Tuning a nanobody against RlpA

Our target is RlpA, a bacterial protein classed as a probable endolytic peptidoglycan transglycosylase. The site we are looking at is made mostly of beta strands and neighbouring loops, with a mix of nonpolar, polar and charged side chains.

Here is the target sequence: MYQFYETGNGSWYGKELHGRATASGERFNMNEYTAAHKYLPFGTIVEVTNINTGKMVTARINDRGPFRHGRVLDLSSKAFSAIANTSQGVIPMEIRIVSYPQLSTQ

And here is the nanobody we start from: QVQLVESGGGLVQAEGSLRLSCLVSGDGFERSLLGWYRQAPGKQREFVARIFGEDYIEYADSVRGRFTISKDNSKKTLYLQMGSLQPEDTAVYYCRLLFLGDYWGQGTQVTVSS

Residues are numbered sequentially along each chain, not by an antibody scheme. All structures and outcomes are computed rather than measured, with each effect judged by how the predicted interfaces score against one another. Each trial makes a change to the best design so far, which we call the parent sequence.

We begin in the binder's CDR2 loop with F52Q, and predicted affinity falls. An aromatic ring gives way to a flexible, polar amide. Neither the starting design nor this variant can be placed reliably on the target, so we have no contacts to explain the difference. We keep F52.

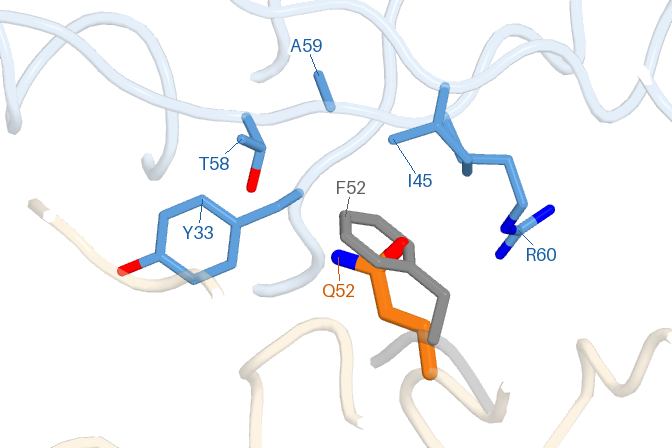
F52Q is shown with target residues Y33, I45, T58, A59 and R60, with the old side chain gray, the new one orange and the target's residues blue. Only one of the repeated predictions is pictured each time, with dashes for its possible hydrogen bonds; a bond that most other predictions lack is treated as absent in the text.

L98E, in CDR3, is inferior by the score. It puts a negative charge where there was a nonpolar side chain, which could be costly if the position needs to be buried. With no dependable pose for either version, that is only a guess, and L98 stays.

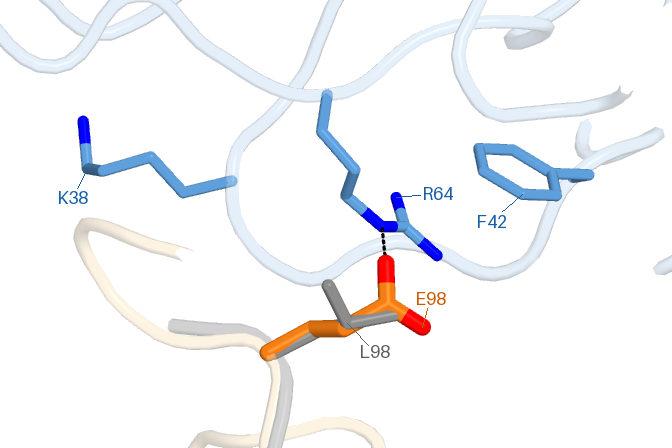
L98E is shown with target residues K38, F42 and R64, with the old binder laid onto the new pose.

Back in CDR2, Y56F gives a predicted loss. The ring remains and only its hydroxyl goes, so that polar group may be useful. The binder's placement is still uncertain, however, and we cannot name a partner for it. The starting design remains the parent sequence.

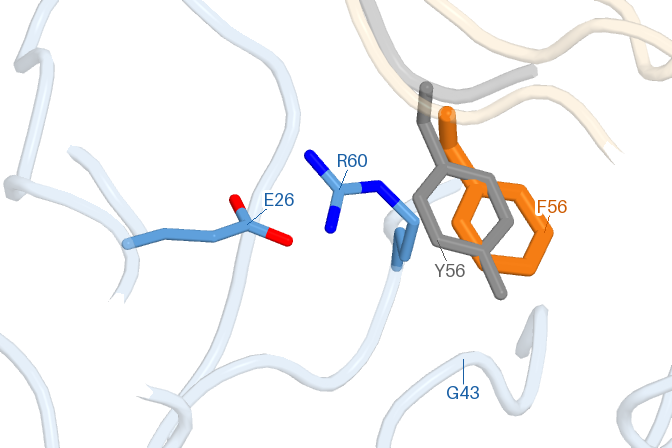
Y56F is shown with target residues E26, G43 and R60.

Now we try R31M in CDR1, and predicted affinity rises sharply. The nanobody takes up a well-defined pose, with M31 resting against the target's Y33. Methionine is flexible and nonpolar, well suited to lying on an aromatic ring, and it probably fills this spot without the cost of burying arginine's charge. R31M is carried forward.

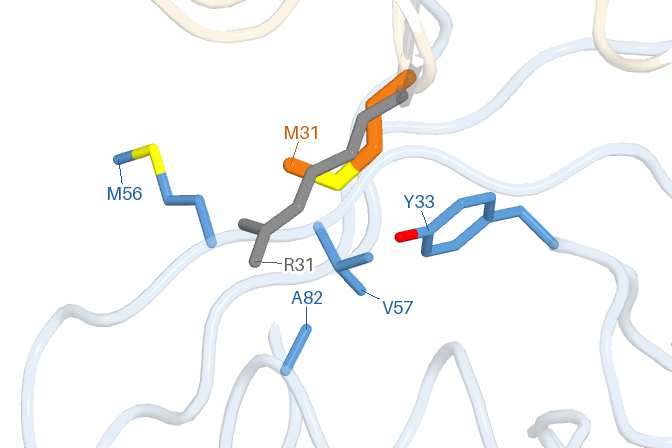
R31M is shown with target residues Y33, M56, V57 and A82.

With F99V in CDR3, we expect a much weaker binder. In the parent sequence, F99 hydrogen bonds through its backbone to the target's Y2 and leans on the target's T58. With valine, the pose becomes uncertain. A short, branched side chain may lack the reach of the ring, or may alter the loop's shape. We keep F99.

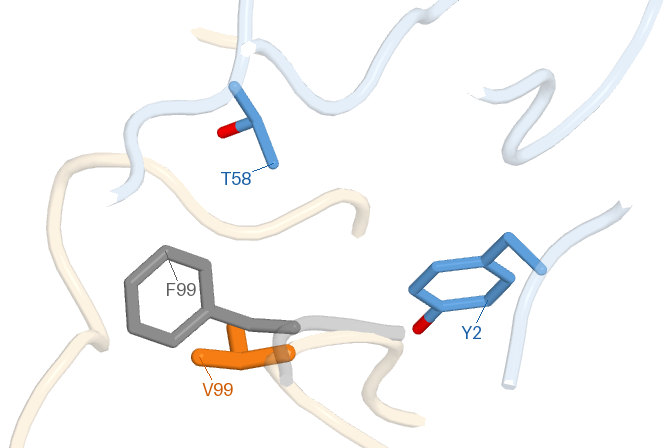
F99V is shown with target residues Y2 and T58.

Next door, L100R brings a predicted gain. Like leucine, arginine makes a backbone hydrogen bond to the target's Y2 and lies against its M56. The differences appear elsewhere: the binder's M31 gains a backbone hydrogen bond to target T58, while F99 loses its packing on that residue. A small resettling of the interface may be responsible. The parent sequence is now R31M/L100R.

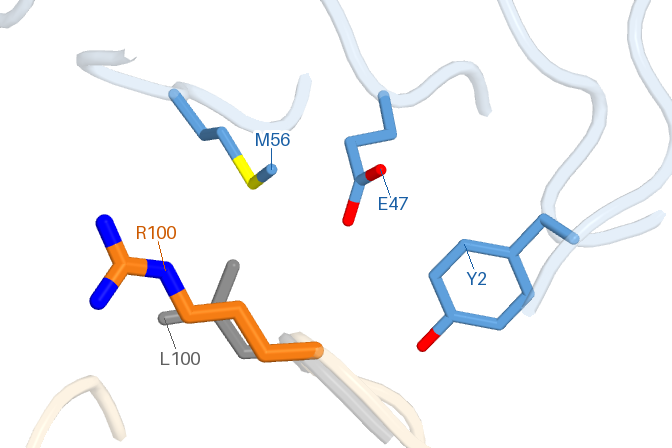
L100R is shown with target residues Y2, E47 and M56.

The next trial is E58M in CDR2, and predicted affinity falls steeply. E58 sits against the target's Q102 and hydrogen bonds to its backbone. Methionine has similar length but no carboxylate to accept that bond, and the variant has no reliable placement. This suggests that the polar tip matters, so E58 stays.

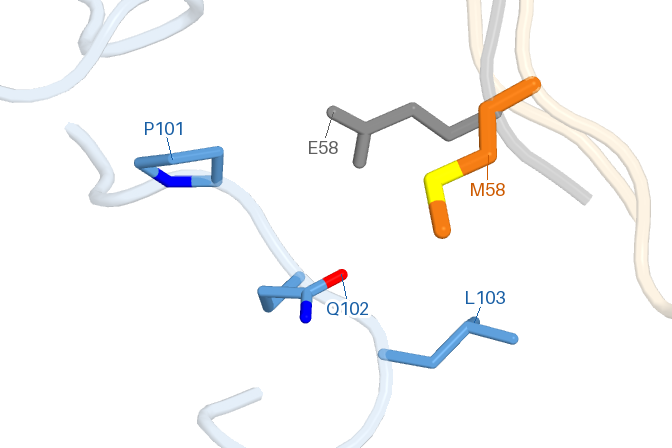
E58M is shown with target residues P101, Q102 and L103.

E54I, in the same loop, leaves predicted affinity about level. The binder's E54 touches the target's E32, bringing negative charges close together. Isoleucine removes that pairing, keeps the packing and adds a backbone hydrogen bond to E32. That looks attractive on paper, and the contacts do not explain why no benefit follows. The change is not adopted.

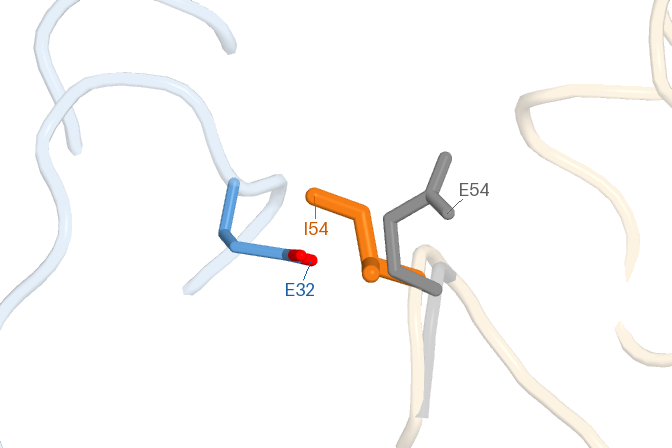
E54I is shown with target residue E32.

We return to F99V, now with R100 beside it, and the variant is inferior by the score. This time the pose holds, and both residues make the backbone hydrogen bond to the target's Y2. Packing on target T58 cannot account for the loss, since the parent sequence already lacks it. Perhaps the ring helps shape the loop. F99 stays.

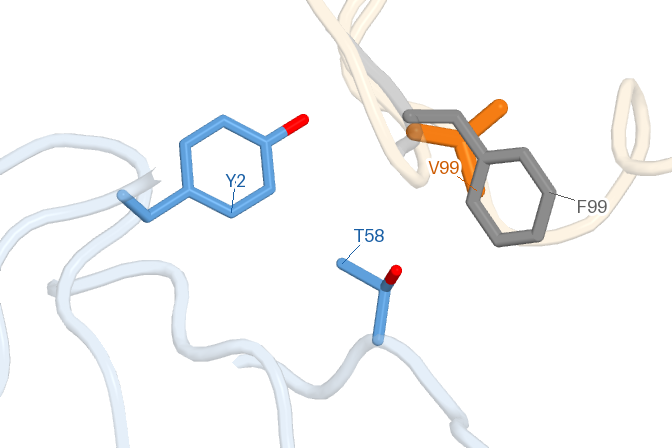
F99V is shown with target residues Y2 and T58.

In CDR1, L33H produces a large predicted loss. L33 nestles against the target's I45, one aliphatic side chain on another. Histidine brings a flat, polar ring that is probably a poor partner for that surface, and the binder no longer has a clear position on the target. We retain leucine.

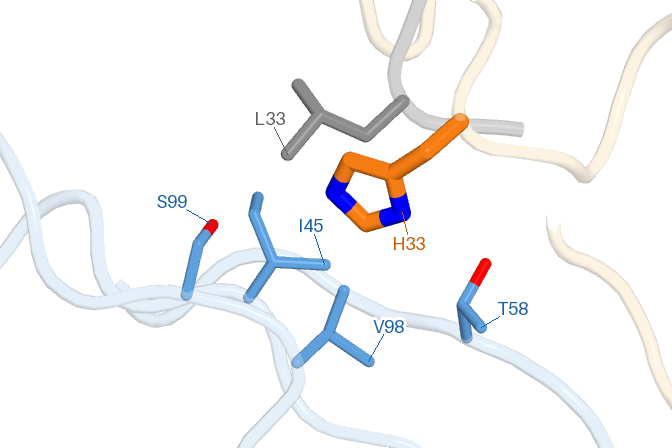
L33H is shown with target residues I45, T58, V98 and S99.

G101L, in CDR3, is expected to be a far weaker binder. G101 makes a backbone hydrogen bond to the target's Y2, whereas leucine only grazes that residue. The effect spreads: the binder also loses the backbone bonds from R100 to target Y2 and from M31 to target T58, along with the packing of E30 on target Y33. Glycine probably permits a backbone shape or a close approach that leucine cannot, and we keep it.

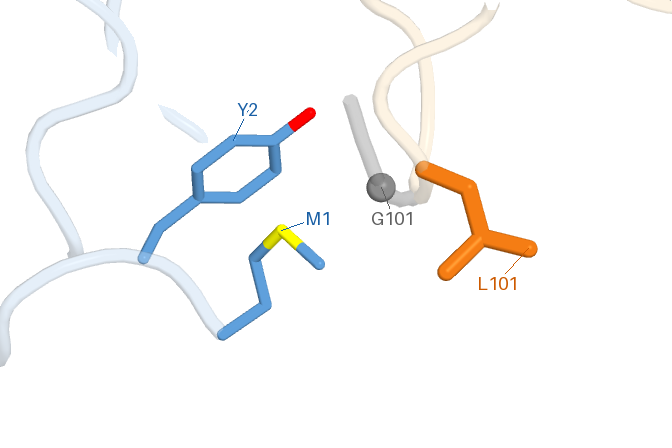
G101L is shown with target residues M1 and Y2.

Next comes L33I, which is far inferior by the score. Isoleucine matches leucine in size and nonpolar character, yet the defined pose, with its contact to the target's I45, is lost. Taken with the histidine result, this suggests that the position depends on leucine's particular shape. Moving the branch closer to the backbone may be enough to spoil the fit. L33 remains.

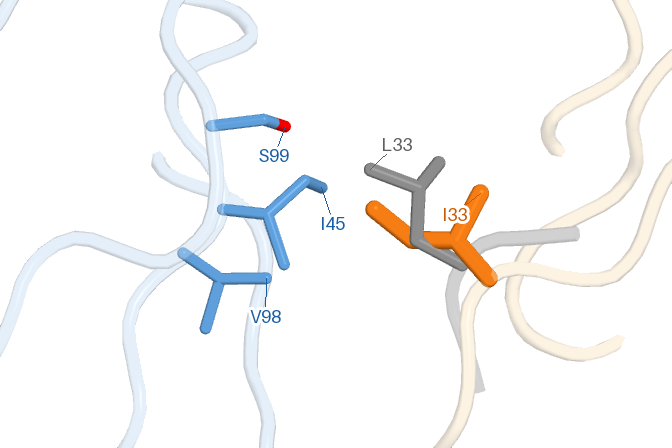
L33I is shown with target residues I45, V98 and S99.

With E58K, predicted affinity falls a long way. Lysine reverses the charge and cannot accept the hydrogen bond that glutamate takes from the backbone of target Q102, and no trustworthy pose emerges. Since neutral methionine also fares badly, losing the carboxylate is a simpler explanation than adding a positive charge. We keep E58.

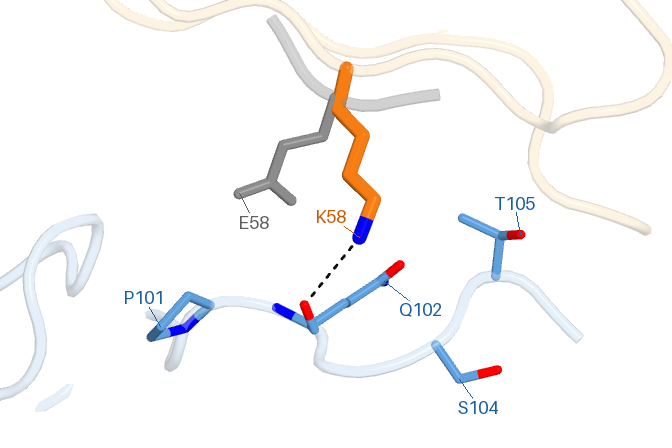
E58K is shown with target residues P101, Q102, S104 and T105.

F52W gives a large predicted loss. In the parent sequence we can now see F52 surrounded by the target's Y33, I45, T58, A59 and R60. With tryptophan, the binder cannot be placed with confidence. The larger ring probably overfills this space, while the earlier glutamine may have offered too little nonpolar surface. Phenylalanine stays.

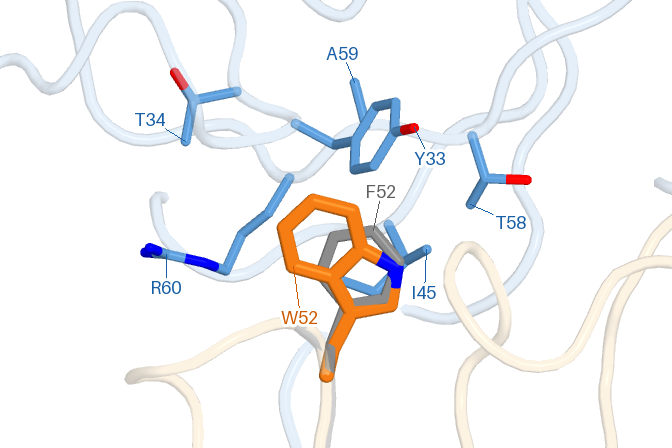
F52W is shown laid onto the earlier design's pose, with target residues Y33, T34, I45, T58, A59 and R60.

Further along CDR2, Y59R is superior by the score. Y59 only brushes the target's S104, and arginine makes no lasting target contact at all. Meanwhile the binder's E58 loses its packing on target Q102, though it keeps the hydrogen bond. These contacts do not explain the improvement. The parent sequence becomes R31M/Y59R/L100R.

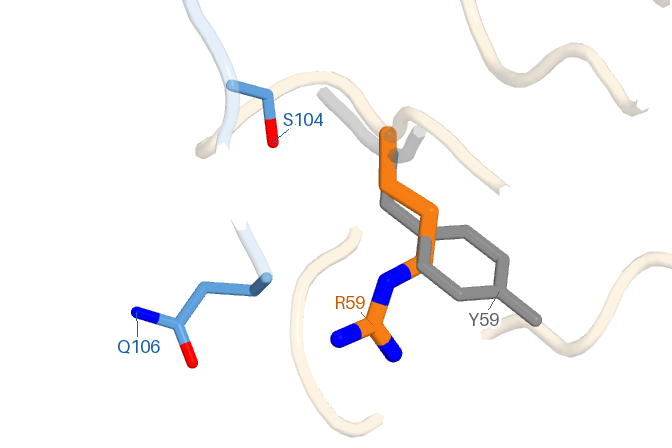
Y59R is shown with target residues S104 and Q106.

On this background we try F99V again, and predicted affinity falls. The backbone bond to the target's Y2 survives, and the variant even picks up packing of E58 on target Q102 and of R100 on target M56. So added contacts need not mean a better design. A role for phenylalanine in shaping CDR3 would fit all three backgrounds, and we keep it.

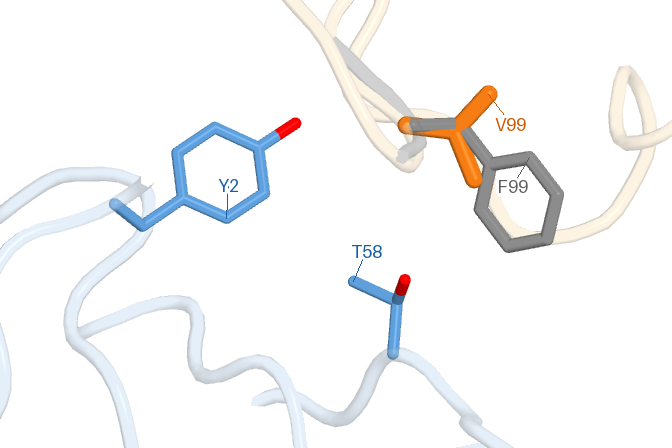
F99V is shown with target residues Y2 and T58.

G28Y, in CDR1, is expected to be a weaker binder. Neither residue is in steady contact with the target. Elsewhere, the binder's E58 and F99 gain packing on target Q102 and T58 respectively, and its D61 gains a hydrogen bond to target S104. None of that explains a loss, though the loop may need glycine's backbone freedom. G28 stays.

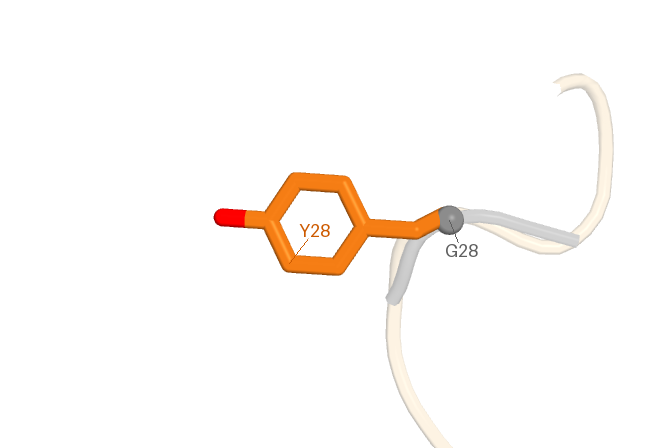
G28Y is shown with no target residue close enough to be drawn.

We revisit E54I, and predicted affinity is essentially unchanged. Here E54 makes only glancing contact with the target's E32, while isoleucine settles against it. However, the binder's D55 now comes near the like charge of E32, and its Y56 loses contact with target G43. These effects may cancel, and the parent sequence stands.

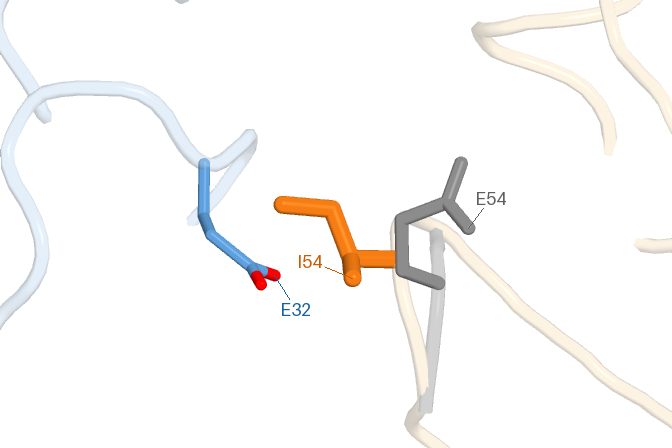
E54I is shown with target residue E32.

The best design overall is therefore R31M/Y59R/L100R. It has a confidently predicted interface and is expected to be a much stronger binder than the starting nanobody.

Here is its sequence: QVQLVESGGGLVQAEGSLRLSCLVSGDGFEMSLLGWYRQAPGKQREFVARIFGEDYIERADSVRGRFTISKDNSKKTLYLQMGSLQPEDTAVYYCRLLFRGDYWGQGTQVTVSS

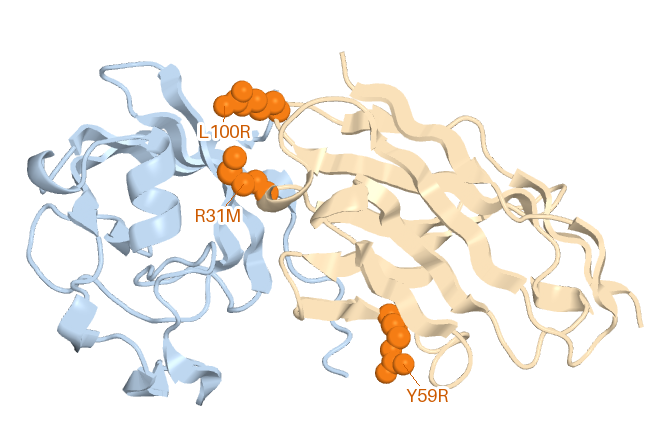
The whole final complex is shown with the target pale blue, the binder pale orange and the side chains that differ from the start as orange spheres.

So what does this target want from a binder? The predictions favor a closely fitted nonpolar centre. Methionine at binder position 31, the source of the largest predicted gain, covers target Y33 and V57 and bonds through its backbone to T58. Leucine at 33 meets target I45, and phenylalanine at 52 fits among target Y33, I45, T58, A59 and R60. Alongside them, the binder's Y56 rests on target G43 and R60, and its L98 on target V98.

Around that centre, the predictions favor hydrogen bonds to the target's loops and nearby strand. The binder needs glutamate at 58 for the backbone of target Q102. Its R50 bonds to target S99 and the backbone of Y100, and its framework F47 touches target Q102, although neither is varied here. In CDR3, the backbone of F99, R100 and G101 holds target Y2, with a ring preferred at 99 and glycine at 101. Arginine is favored at 59 and 100, for reasons the contacts leave unclear.

The predictions argue against glutamine or tryptophan at 52, histidine or even isoleucine at 33, and giving up the carboxylate at 58. They also disfavor removing the hydroxyl at 56, a negative charge at 98, valine at 99, and bulky replacements for the glycines at 28 and 101.